# Designing a minibinder against a DUF1631 domain-containing protein

The target is a DUF1631 domain-containing protein from Alteromonadales.

Target sequence: MTKSLLSKLKLSTRPEKTSENPTLKKREKLLTKLNQQLAMAQSHVAGETHTVFKEKWQKNAETGVQEKIQIPKKVSLWFYLRNNQYFFEVRYGNKPLELSKGNHAIEVGEKENLVSTITTVIEAVVAGELDPLLDKVTSHLSKKK

Starting binder sequence: GEERERRLRELMRDMMEDFRDFLREYDEHYRRNGGDEDLAEDFMDDFMFDFNLHYEERYREIQ

Computed backbone of the complex, before any changes:
Amino acid sequence: MTKSLLSKLKLSTRPEKTSENPTLKKREKLLTKLNQQLAMAQSHVAGETHTVFKEKWQKNAETGVQEKIQIPKKVSLWFYLRNNQYFFEVRYGNKPLELSKGNHAIEVGEKENLVSTITTVIEAVVAGELDPLLDKVTSHLSKKK
Amino acid sequence: GEERERRLRELMRDMMEDFRDFLREYDEHYRRNGGDEDLAEDFMDDFMFDFNLHYEERYREIQ
Repeated sequence: MTKSLLSKLKLSTRPEKTSENPTLKKREKLLTKLNQQLAMAQSHVAGETHTVFKEKWQKNAETGVQEKIQIPKKVSLWFYLRNNQYFFEVRYGNKPLELSKGNHAIEVGEKENLVSTITTVIEAVVAGELDPLLDKVTSHLSKKK
Repeated sequence: GEERERRLRELMRDMMEDFRDFLREYDEHYRRNGGDEDLAEDFMDDFMFDFNLHYEERYREIQ
């Protein structure tokens, strides 16, 4: 008499990852960058420097043992001061998005408005308001003929 | 069959062309930013994300 131990278990097909929607993947990439810009803006408004770090293996000169250290990493700011006011650009693929016809920047005004401006952009991305732009950002890649 | 092979060859050609075009942009970006390796890595990562996403979709459509 053969008794299957597997019959006591709940078996399934191999689960697929959540939606493979390309636009949602692009949205997540953009949100990651926006949250980084938010942190940099918060520090900027506070008069501080937000430093992004990366890990690097380095040989300790005194002991000869490999150790993991943290070193600063340069990242581009998406906000800047020009003509006595702040601007913020939403970038994808290292290029500013055209948020409306001819408009690639958001007028922030005073420095104190940076955090609320970036927060509003994050909320718009989460709500899907930028999805049409994200659908178009790889238009330079070759399409099926 | 024959149609699937044609579409795969077209896909491969398109991938090579897009990557070649990117390499020119990458070189310009690298020089413009003074050879900063962190900014160059970020530029490459941004491209590769969209490149892979695009061509995974196209490959799936051929299947």

Every structure and every shift in binding described here is a computational prediction, unconfirmed by measurement.

## Step 1

Q: What does F49->Y, in helix 2 of the starting binder, do to binding?

A: Predicted binding is stronger, and this design becomes the current lead. F49 lies against the target's K25, K26 and K29. Tyrosine gives up K26 but stays against K25 and K29, and adds a hydrogen bond to the K25 backbone. The gain probably comes from its hydroxyl, which anchors a ring already suited to the lysines' hydrocarbon stems.

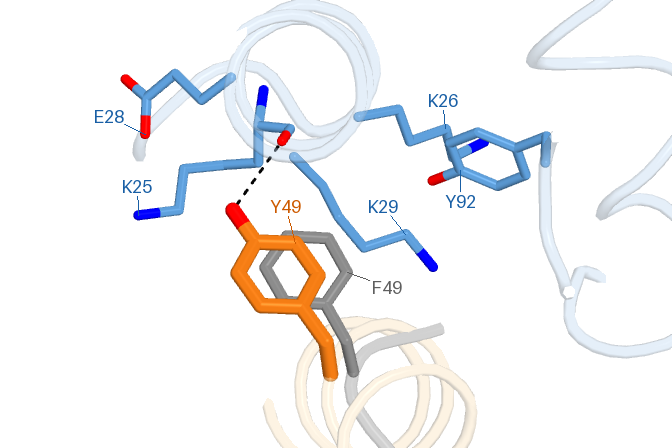
F49->Y near target K25, K26, E28, K29 and Y92, with the old side chain gray, the new one orange and target residues blue. Each close-up shows one of several predicted models, with close polar atoms joined by dashes; the text counts only contacts that most of the models share.

## Step 2

Q: Farther along helix 2, what follows from R58->F?

A: Predicted affinity decreases sharply, so arginine stays. In the current lead R58 only grazes the target's K143, and phenylalanine finds no lasting contact. So small a difference does not explain so large a loss, although an exposed aromatic ring may suit these polar surroundings poorly.

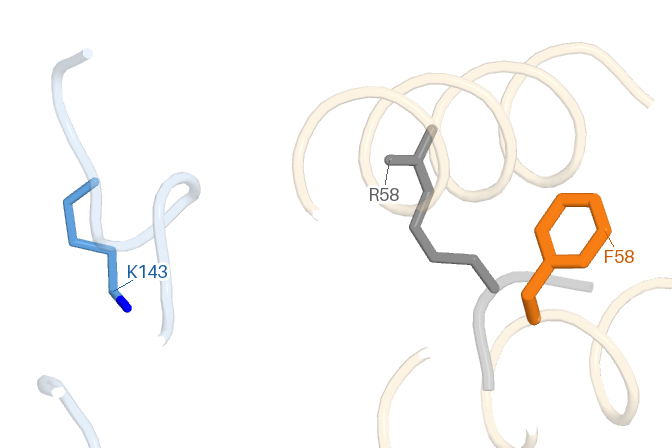
R58->F beside target K143.

## Step 3

Q: How does the binder fare with D50->E, E57->M and E61->R, all in helix 2?

A: Predicted binding is much weaker, and none is kept. D50 forms a salt bridge with target K29 and a hydrogen bond with target Y92. The longer glutamate retains Y92 but pairs with target K26 instead, while the binder's D46 loses hydrogen bonds to target K29 and G93. Neither M57 nor R61 holds a contact. Disturbing the network around K29 may be costly, as may removing negative charge near a lysine-rich surface.

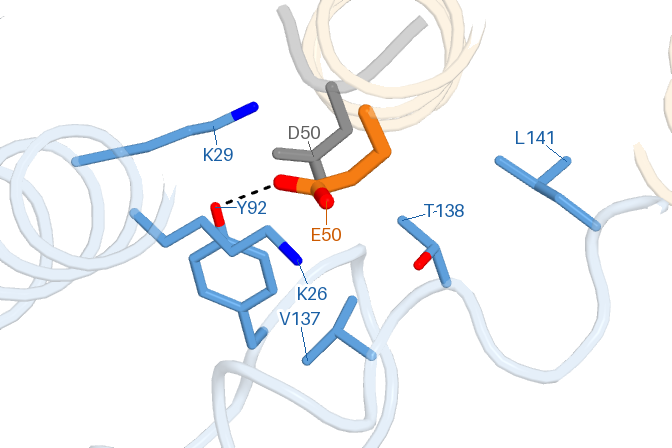
D50->E among target K26, K29, Y92, V137, T138 and L141.

## Step 4

Q: What happens with R7->E and H29->F in helix 1, plus F43->H in helix 2?

A: Predicted affinity increases, and all three join the current lead. R7 has no stable partner, whereas E7 forms a salt bridge with target K144. The other two trade roles around target N94: F29 settles against it where histidine only brushed it, and H43 replaces a phenylalanine's packing with a hydrogen bond. Giving that amide both a ring and a polar partner plausibly helps, but no change can be credited separately.

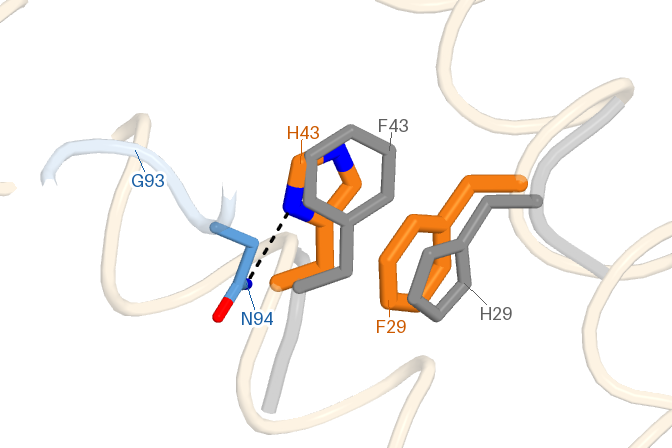
F43->H and H29->F around target G93 and N94.

## Step 5

Q: Where do E3->L and E10->L in helix 1, with F47->N in helix 2, take the design?

A: To weaker predicted binding, so the current lead stands. Neither leucine engages the target, and E10's faint contact with target K145 disappears. Position 47 swaps a light touch on target L141 for one on G93. Elsewhere, the binder's D38 loses its hydrogen bond to the target's K74 backbone. The cost may be indirect, or may reflect the loss of two acids.

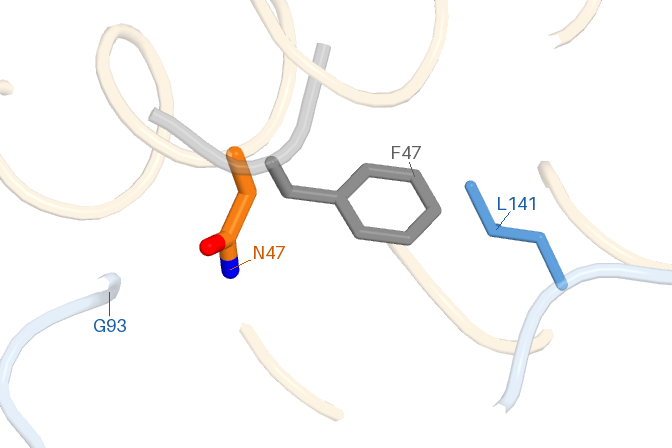
F47->N with target G93 and L141.

## Step 6

Q: Suppose helix 1 takes D18->A and F29->M while helix 2 takes Y49->F. What then?

A: Predicted affinity decreases greatly, and the set is dropped. D18 rests on target L141 and hydrogen-bonds to the backbone and side chain of target S142, while alanine hardly reaches L141. The binder shifts, and position 29 moves from target N94 to H140. F49 loses the bond to the target's K25 backbone. Undoing step 1 probably contributes, alongside the loss of D18's polar anchor.

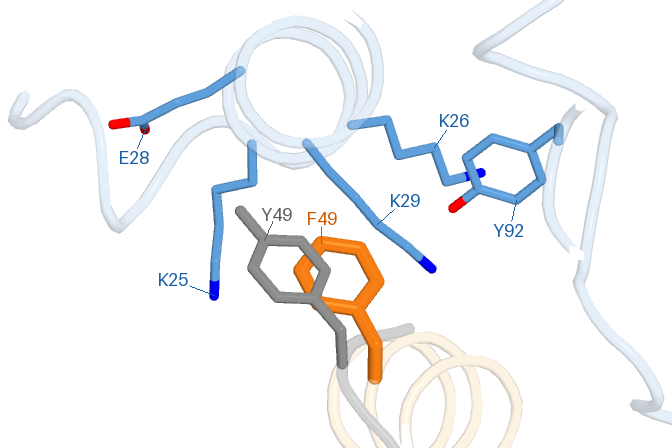
Y49->F beside target K25, K26, E28, K29 and Y92.

## Step 7

Q: What is the effect of F29->A in helix 1 with H43->F and H54->Y in helix 2?

A: Binding is predicted to be far weaker, leaving the current lead in place. A29 no longer reaches target N94, and F43 touches that residue without histidine's hydrogen bond. Y54 stays against target L141 but loses the bond to the target's S142 backbone. Dismantling the arrangement around N94 is one likely cause, and extra bulk at 54 is another.

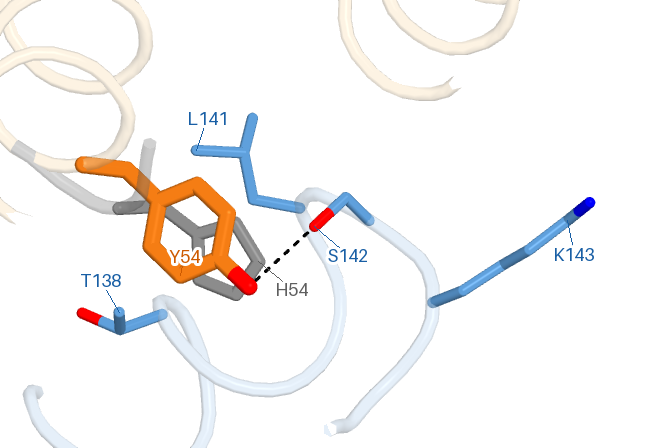
H54->Y near target T138, L141, S142 and K143.

## Step 8

Q: How do D27->E in helix 1 and Y49->F and Y55->F in helix 2 play out?

A: They bring a large decrease in predicted affinity and are discarded. Position 27 has no lasting target contact with either acid. F49 again lacks the hydrogen bond to the target's K25 backbone, and F55 loses a faint touch on target S142. The salt bridge from binder D42 to target K33 gives way to one with K73. This fits a useful hydroxyl at 49, without showing that it explains the whole drop.

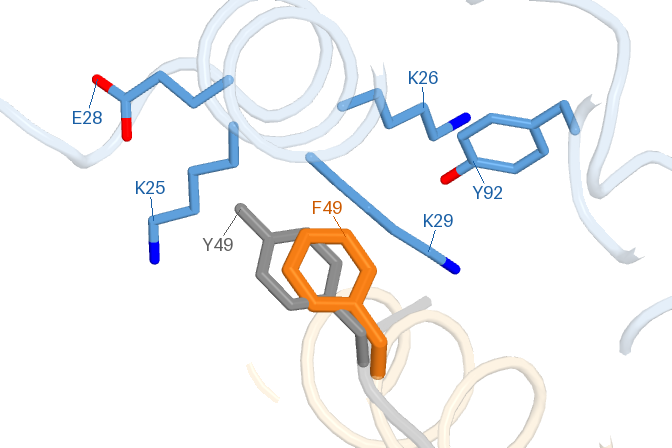
Y49->F among target K25, K26, E28, K29 and Y92.

## Step 9

Q: What about D18->S in helix 1, D36->L in the connecting loop and E61->D in helix 2?

A: Predicted binding is much weaker, so nothing carries forward. Serine, though polar, does not reproduce D18's hydrogen bonds to target S142, and the binder's H54 loses its bond there too. L36 only skims target K74, where aspartate sat closely, and D61 loses a marginal contact with target K144. As in step 6, the result suggests that position 18 benefits from aspartate's reach and charge.

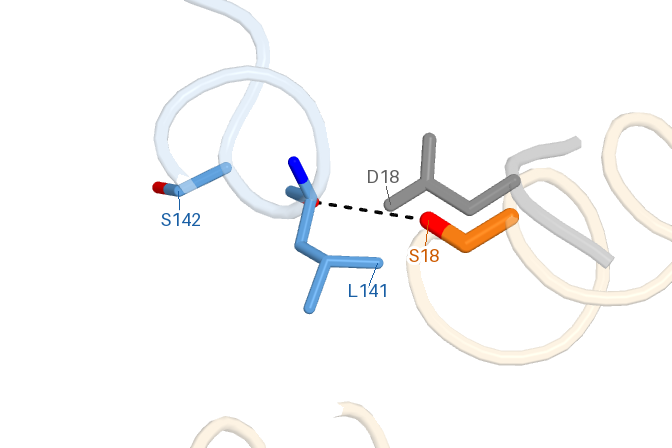
D18->S beside target L141 and S142.

## Step 10

Q: What comes of F29->Y in helix 1, D36->E in the loop and L53->I in helix 2?

A: Predicted affinity is about the same, and the current lead is retained. Y29 lies on target N94 as phenylalanine does. E36 adds a salt bridge to target K74, while I53 keeps target P22 and K25 but loses K26. Each change preserves its side chain's general character, so the effects may be small or may cancel.

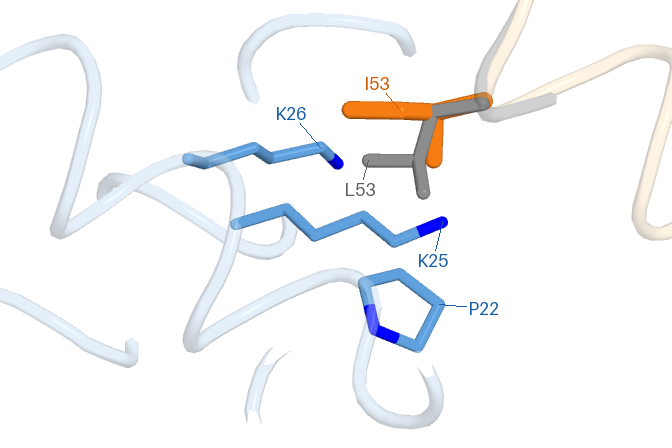
L53->I with target P22, K25 and K26.

## Step 11

Q: Along one face of helix 2, what do D46->N, Y49->V and L53->E do?

A: Predicted affinity decreases steeply, and the changes are set aside. Neutral N46 loses aspartate's salt bridge to target K29. V49 loses tyrosine's packing and hydrogen bond at target K25. E53 picks up a salt bridge to K29 but abandons leucine's contacts with target P22 and K25, and the binder moves. The new charge pair apparently cannot replace the combined packing and pairing of the original face.

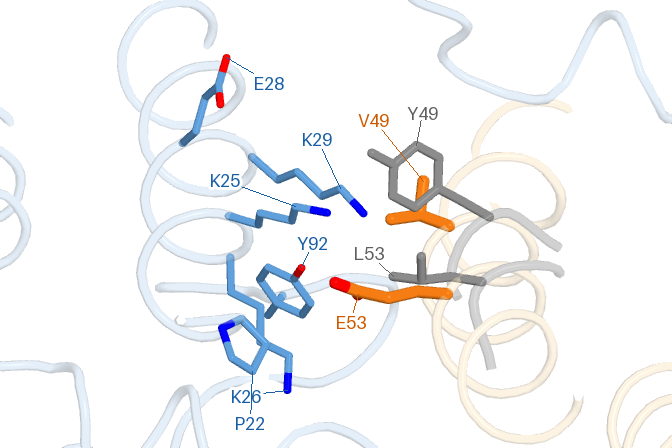
L53->E and Y49->V near target P22, K25, K26, E28, K29 and Y92.

## Step 12

Q: How does the design respond to F51->R, R60->I and E61->Q in helix 2?

A: Its predicted binding is far weaker, and the current lead holds. Beforehand, F51 and E61 only brush target L141 and K144, respectively, and R60 has no regular partner. The variant cannot be placed reliably on the target, so contacts offer no explanation. One possibility is that F51 supports the binder's own fold in a way that charged arginine cannot.

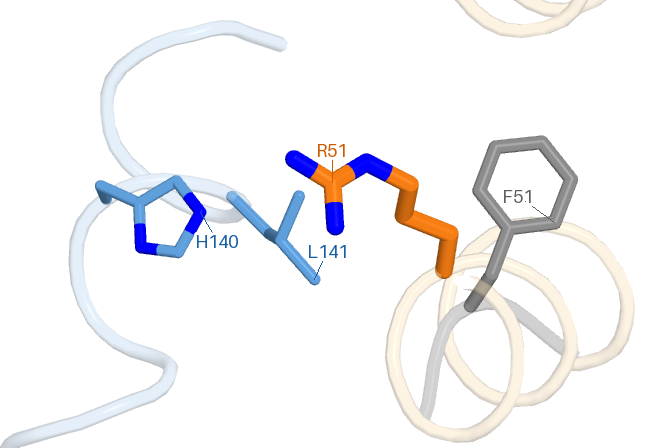
F51->R near target H140 and L141.

## Step 13

Q: What results from D36->Y in the loop with D42->W and D46->S in helix 2?

A: Predicted affinity decreases heavily, so all three aspartates stay. In the current lead, D36 lies against target K74, while D42 and D46 form salt bridges with target K33 and K29, respectively. The variant has no trustworthy bound arrangement. Removing three acids that face lysines probably erodes charge complementarity, and the two large rings may also be hard to accommodate.

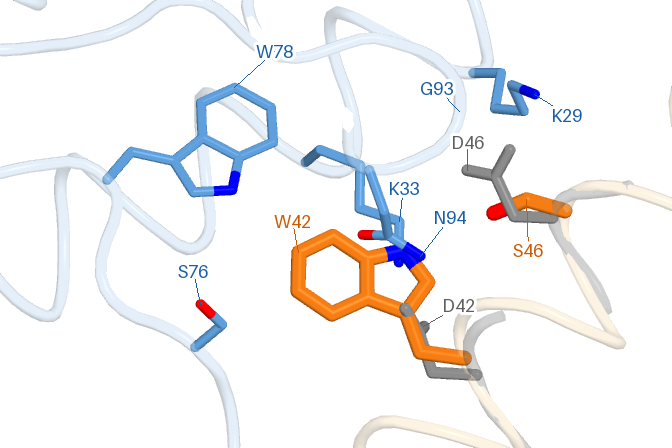
D42->W and D46->S, with the variant overlaid on the earlier design's pose, near target K29, K33, S76, W78, G93 and N94.

## Step 14

Q: What happens with R24->P in helix 1, D36->S in the loop and H54->A in helix 2?

A: Predicted binding is stronger, and this variant becomes the current lead. Position 24 has no persistent target contact before or after, and S36 loosens the contact with target K74. A54 still touches target L141 but gives up histidine's bond to the target's S142 backbone.

The gains appear elsewhere. Binder F47 closes onto L141, and target K145 gains packing from binder E17 and a salt bridge from binder D18. Some contacts lapse, including binder E7's salt bridge to target K144. A smaller residue at 54 may let the target's tail settle differently, although the three changes are not separated and proline could also bend helix 1.

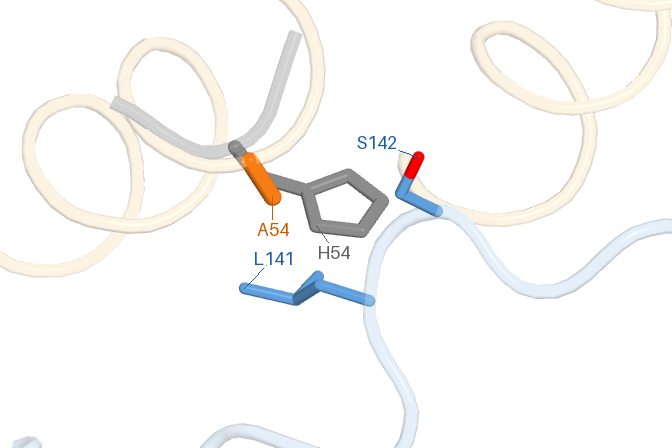
H54->A beside target L141 and S142.

## Step 15

Q: Where do D50->S, F51->L and L53->F in helix 2 leave the binder?

A: With much weaker predicted binding, so none is adopted. Serine loses D50's salt bridge to target K29 and its hydrogen bond to target Y92. Position 51 remains at the fringe of target L141, and F53 keeps target P22 and K25 but not K26. The lost aspartate is the likeliest cause, since step 10 also loses the K26 contact with little net effect.

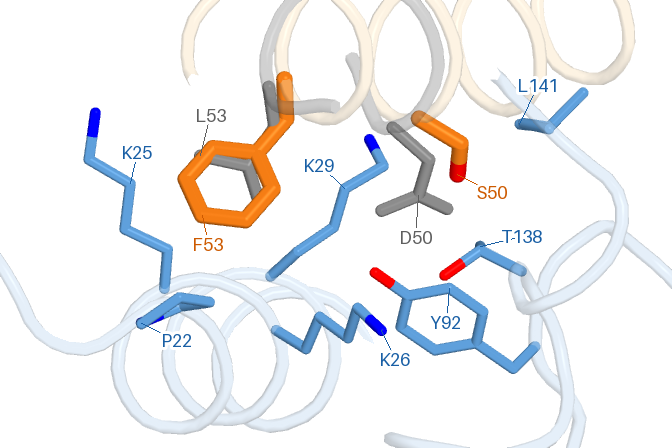
D50->S and L53->F among target P22, K25, K26, K29, Y92, T138 and L141.

## Step 16

Q: What does A54->L in helix 2 do by itself?

A: Predicted affinity decreases, and alanine is kept. Both side chains touch target L141. With leucine, however, binder E17 and D18 lose their contacts with target K145, and D18 loses its bond to the target's S142 backbone. Extra bulk seems to displace the target's tail from helix 1, which supports the reading of step 14.

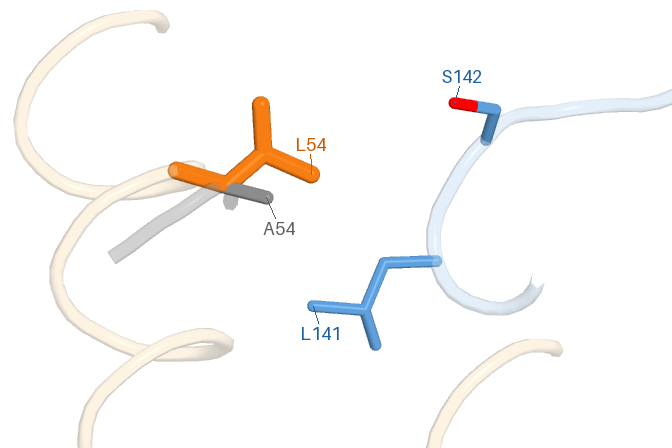
A54->L with target L141 and S142.

## Step 17

Q: How does D14->E in helix 1 fare together with D42->L and E57->D in helix 2?

A: Binding is predicted to be far weaker, and the current lead is unchanged. D14 lies against target K144 and K145 and hydrogen-bonds to the latter's backbone. D42 pairs with target K33, while E57 scarcely meets target P22. The variant's placement is too uncertain to give new contacts. Leucine cannot form D42's salt bridge, a plausible cause, but lengthening residue 14 could matter too.

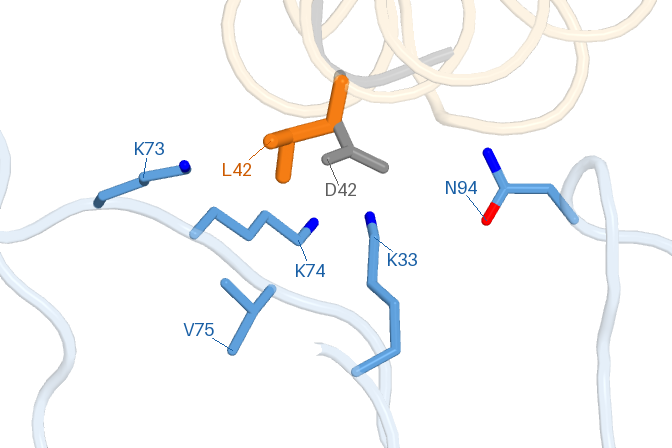
D42->L, with the variant superimposed on the earlier design's pose, near target K33, K73, K74, V75 and N94.

## Step 18

Q: What follows from Y49->H, A54->I and Y55->L in helix 2?

A: Predicted affinity decreases markedly, and the changes are not kept. In the current lead, Y49 lies along target K25 and K29, A54 meets target L141, and Y55 rests on target S142. No dependable complex emerges for the variant. Histidine may be too short for tyrosine's bond to the K25 backbone, and isoleucine may crowd the tail as leucine seems to.

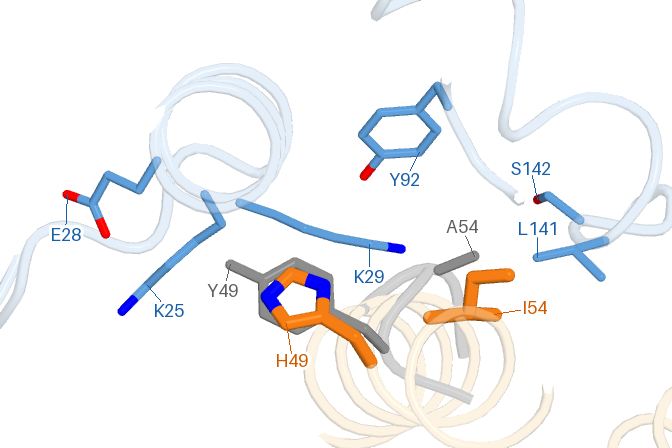
Y49->H and A54->I near target K25, E28, K29, Y92, L141 and S142.

## The resulting design

The best design comes from step 14, with far stronger predicted binding than the start. It carries R7->E, R24->P, H29->F, D36->S, F43->H, F49->Y and H54->A.

Final binder sequence: GEERERELRELMRDMMEDFRDFLPEYDEFYRRNGGSEDLAEDHMDDFMYDFNLAYEERYREIQ

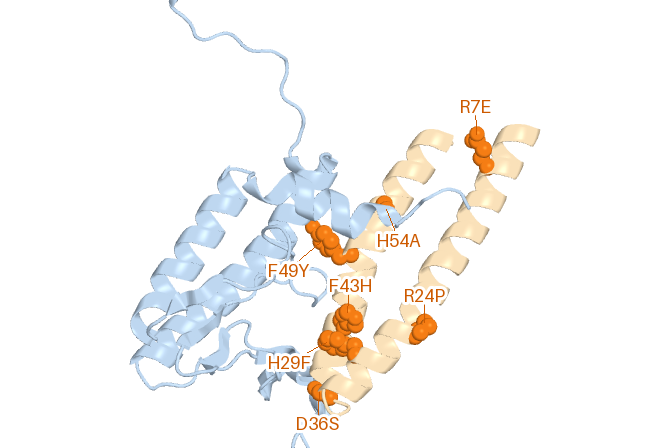
The whole final complex, with the target pale blue, the binder pale orange and side chains that differ from the start as orange spheres.

## What this target wants from a binder

The predictions favor acids placed against the target's lysines. On binder helix 2, D38 pairs with target K54, D42 with K33, and both D46 and D50 with K29. On helix 1, D14, E17 and D18 hold the target's tail between L141 and K145. Most evidence for these acids comes from contacts and grouped changes, so their individual weights are uncertain.

Single changes support tyrosine over phenylalanine at binder position 49, alanine over leucine at 54, and arginine over phenylalanine at 58. The favored designs also have an aliphatic residue at 53 against target P22 and K25, and an aromatic ring at 29 with histidine at 43 around target N94.

The predictions argue against removing the salt-bridging aspartates, losing the hydroxyl at 49 or adding bulk at 54. Even exchanging aspartate for glutamate deserves care: it is tolerated in one combination at loop position 36, but accompanies large predicted losses at 14 and 50.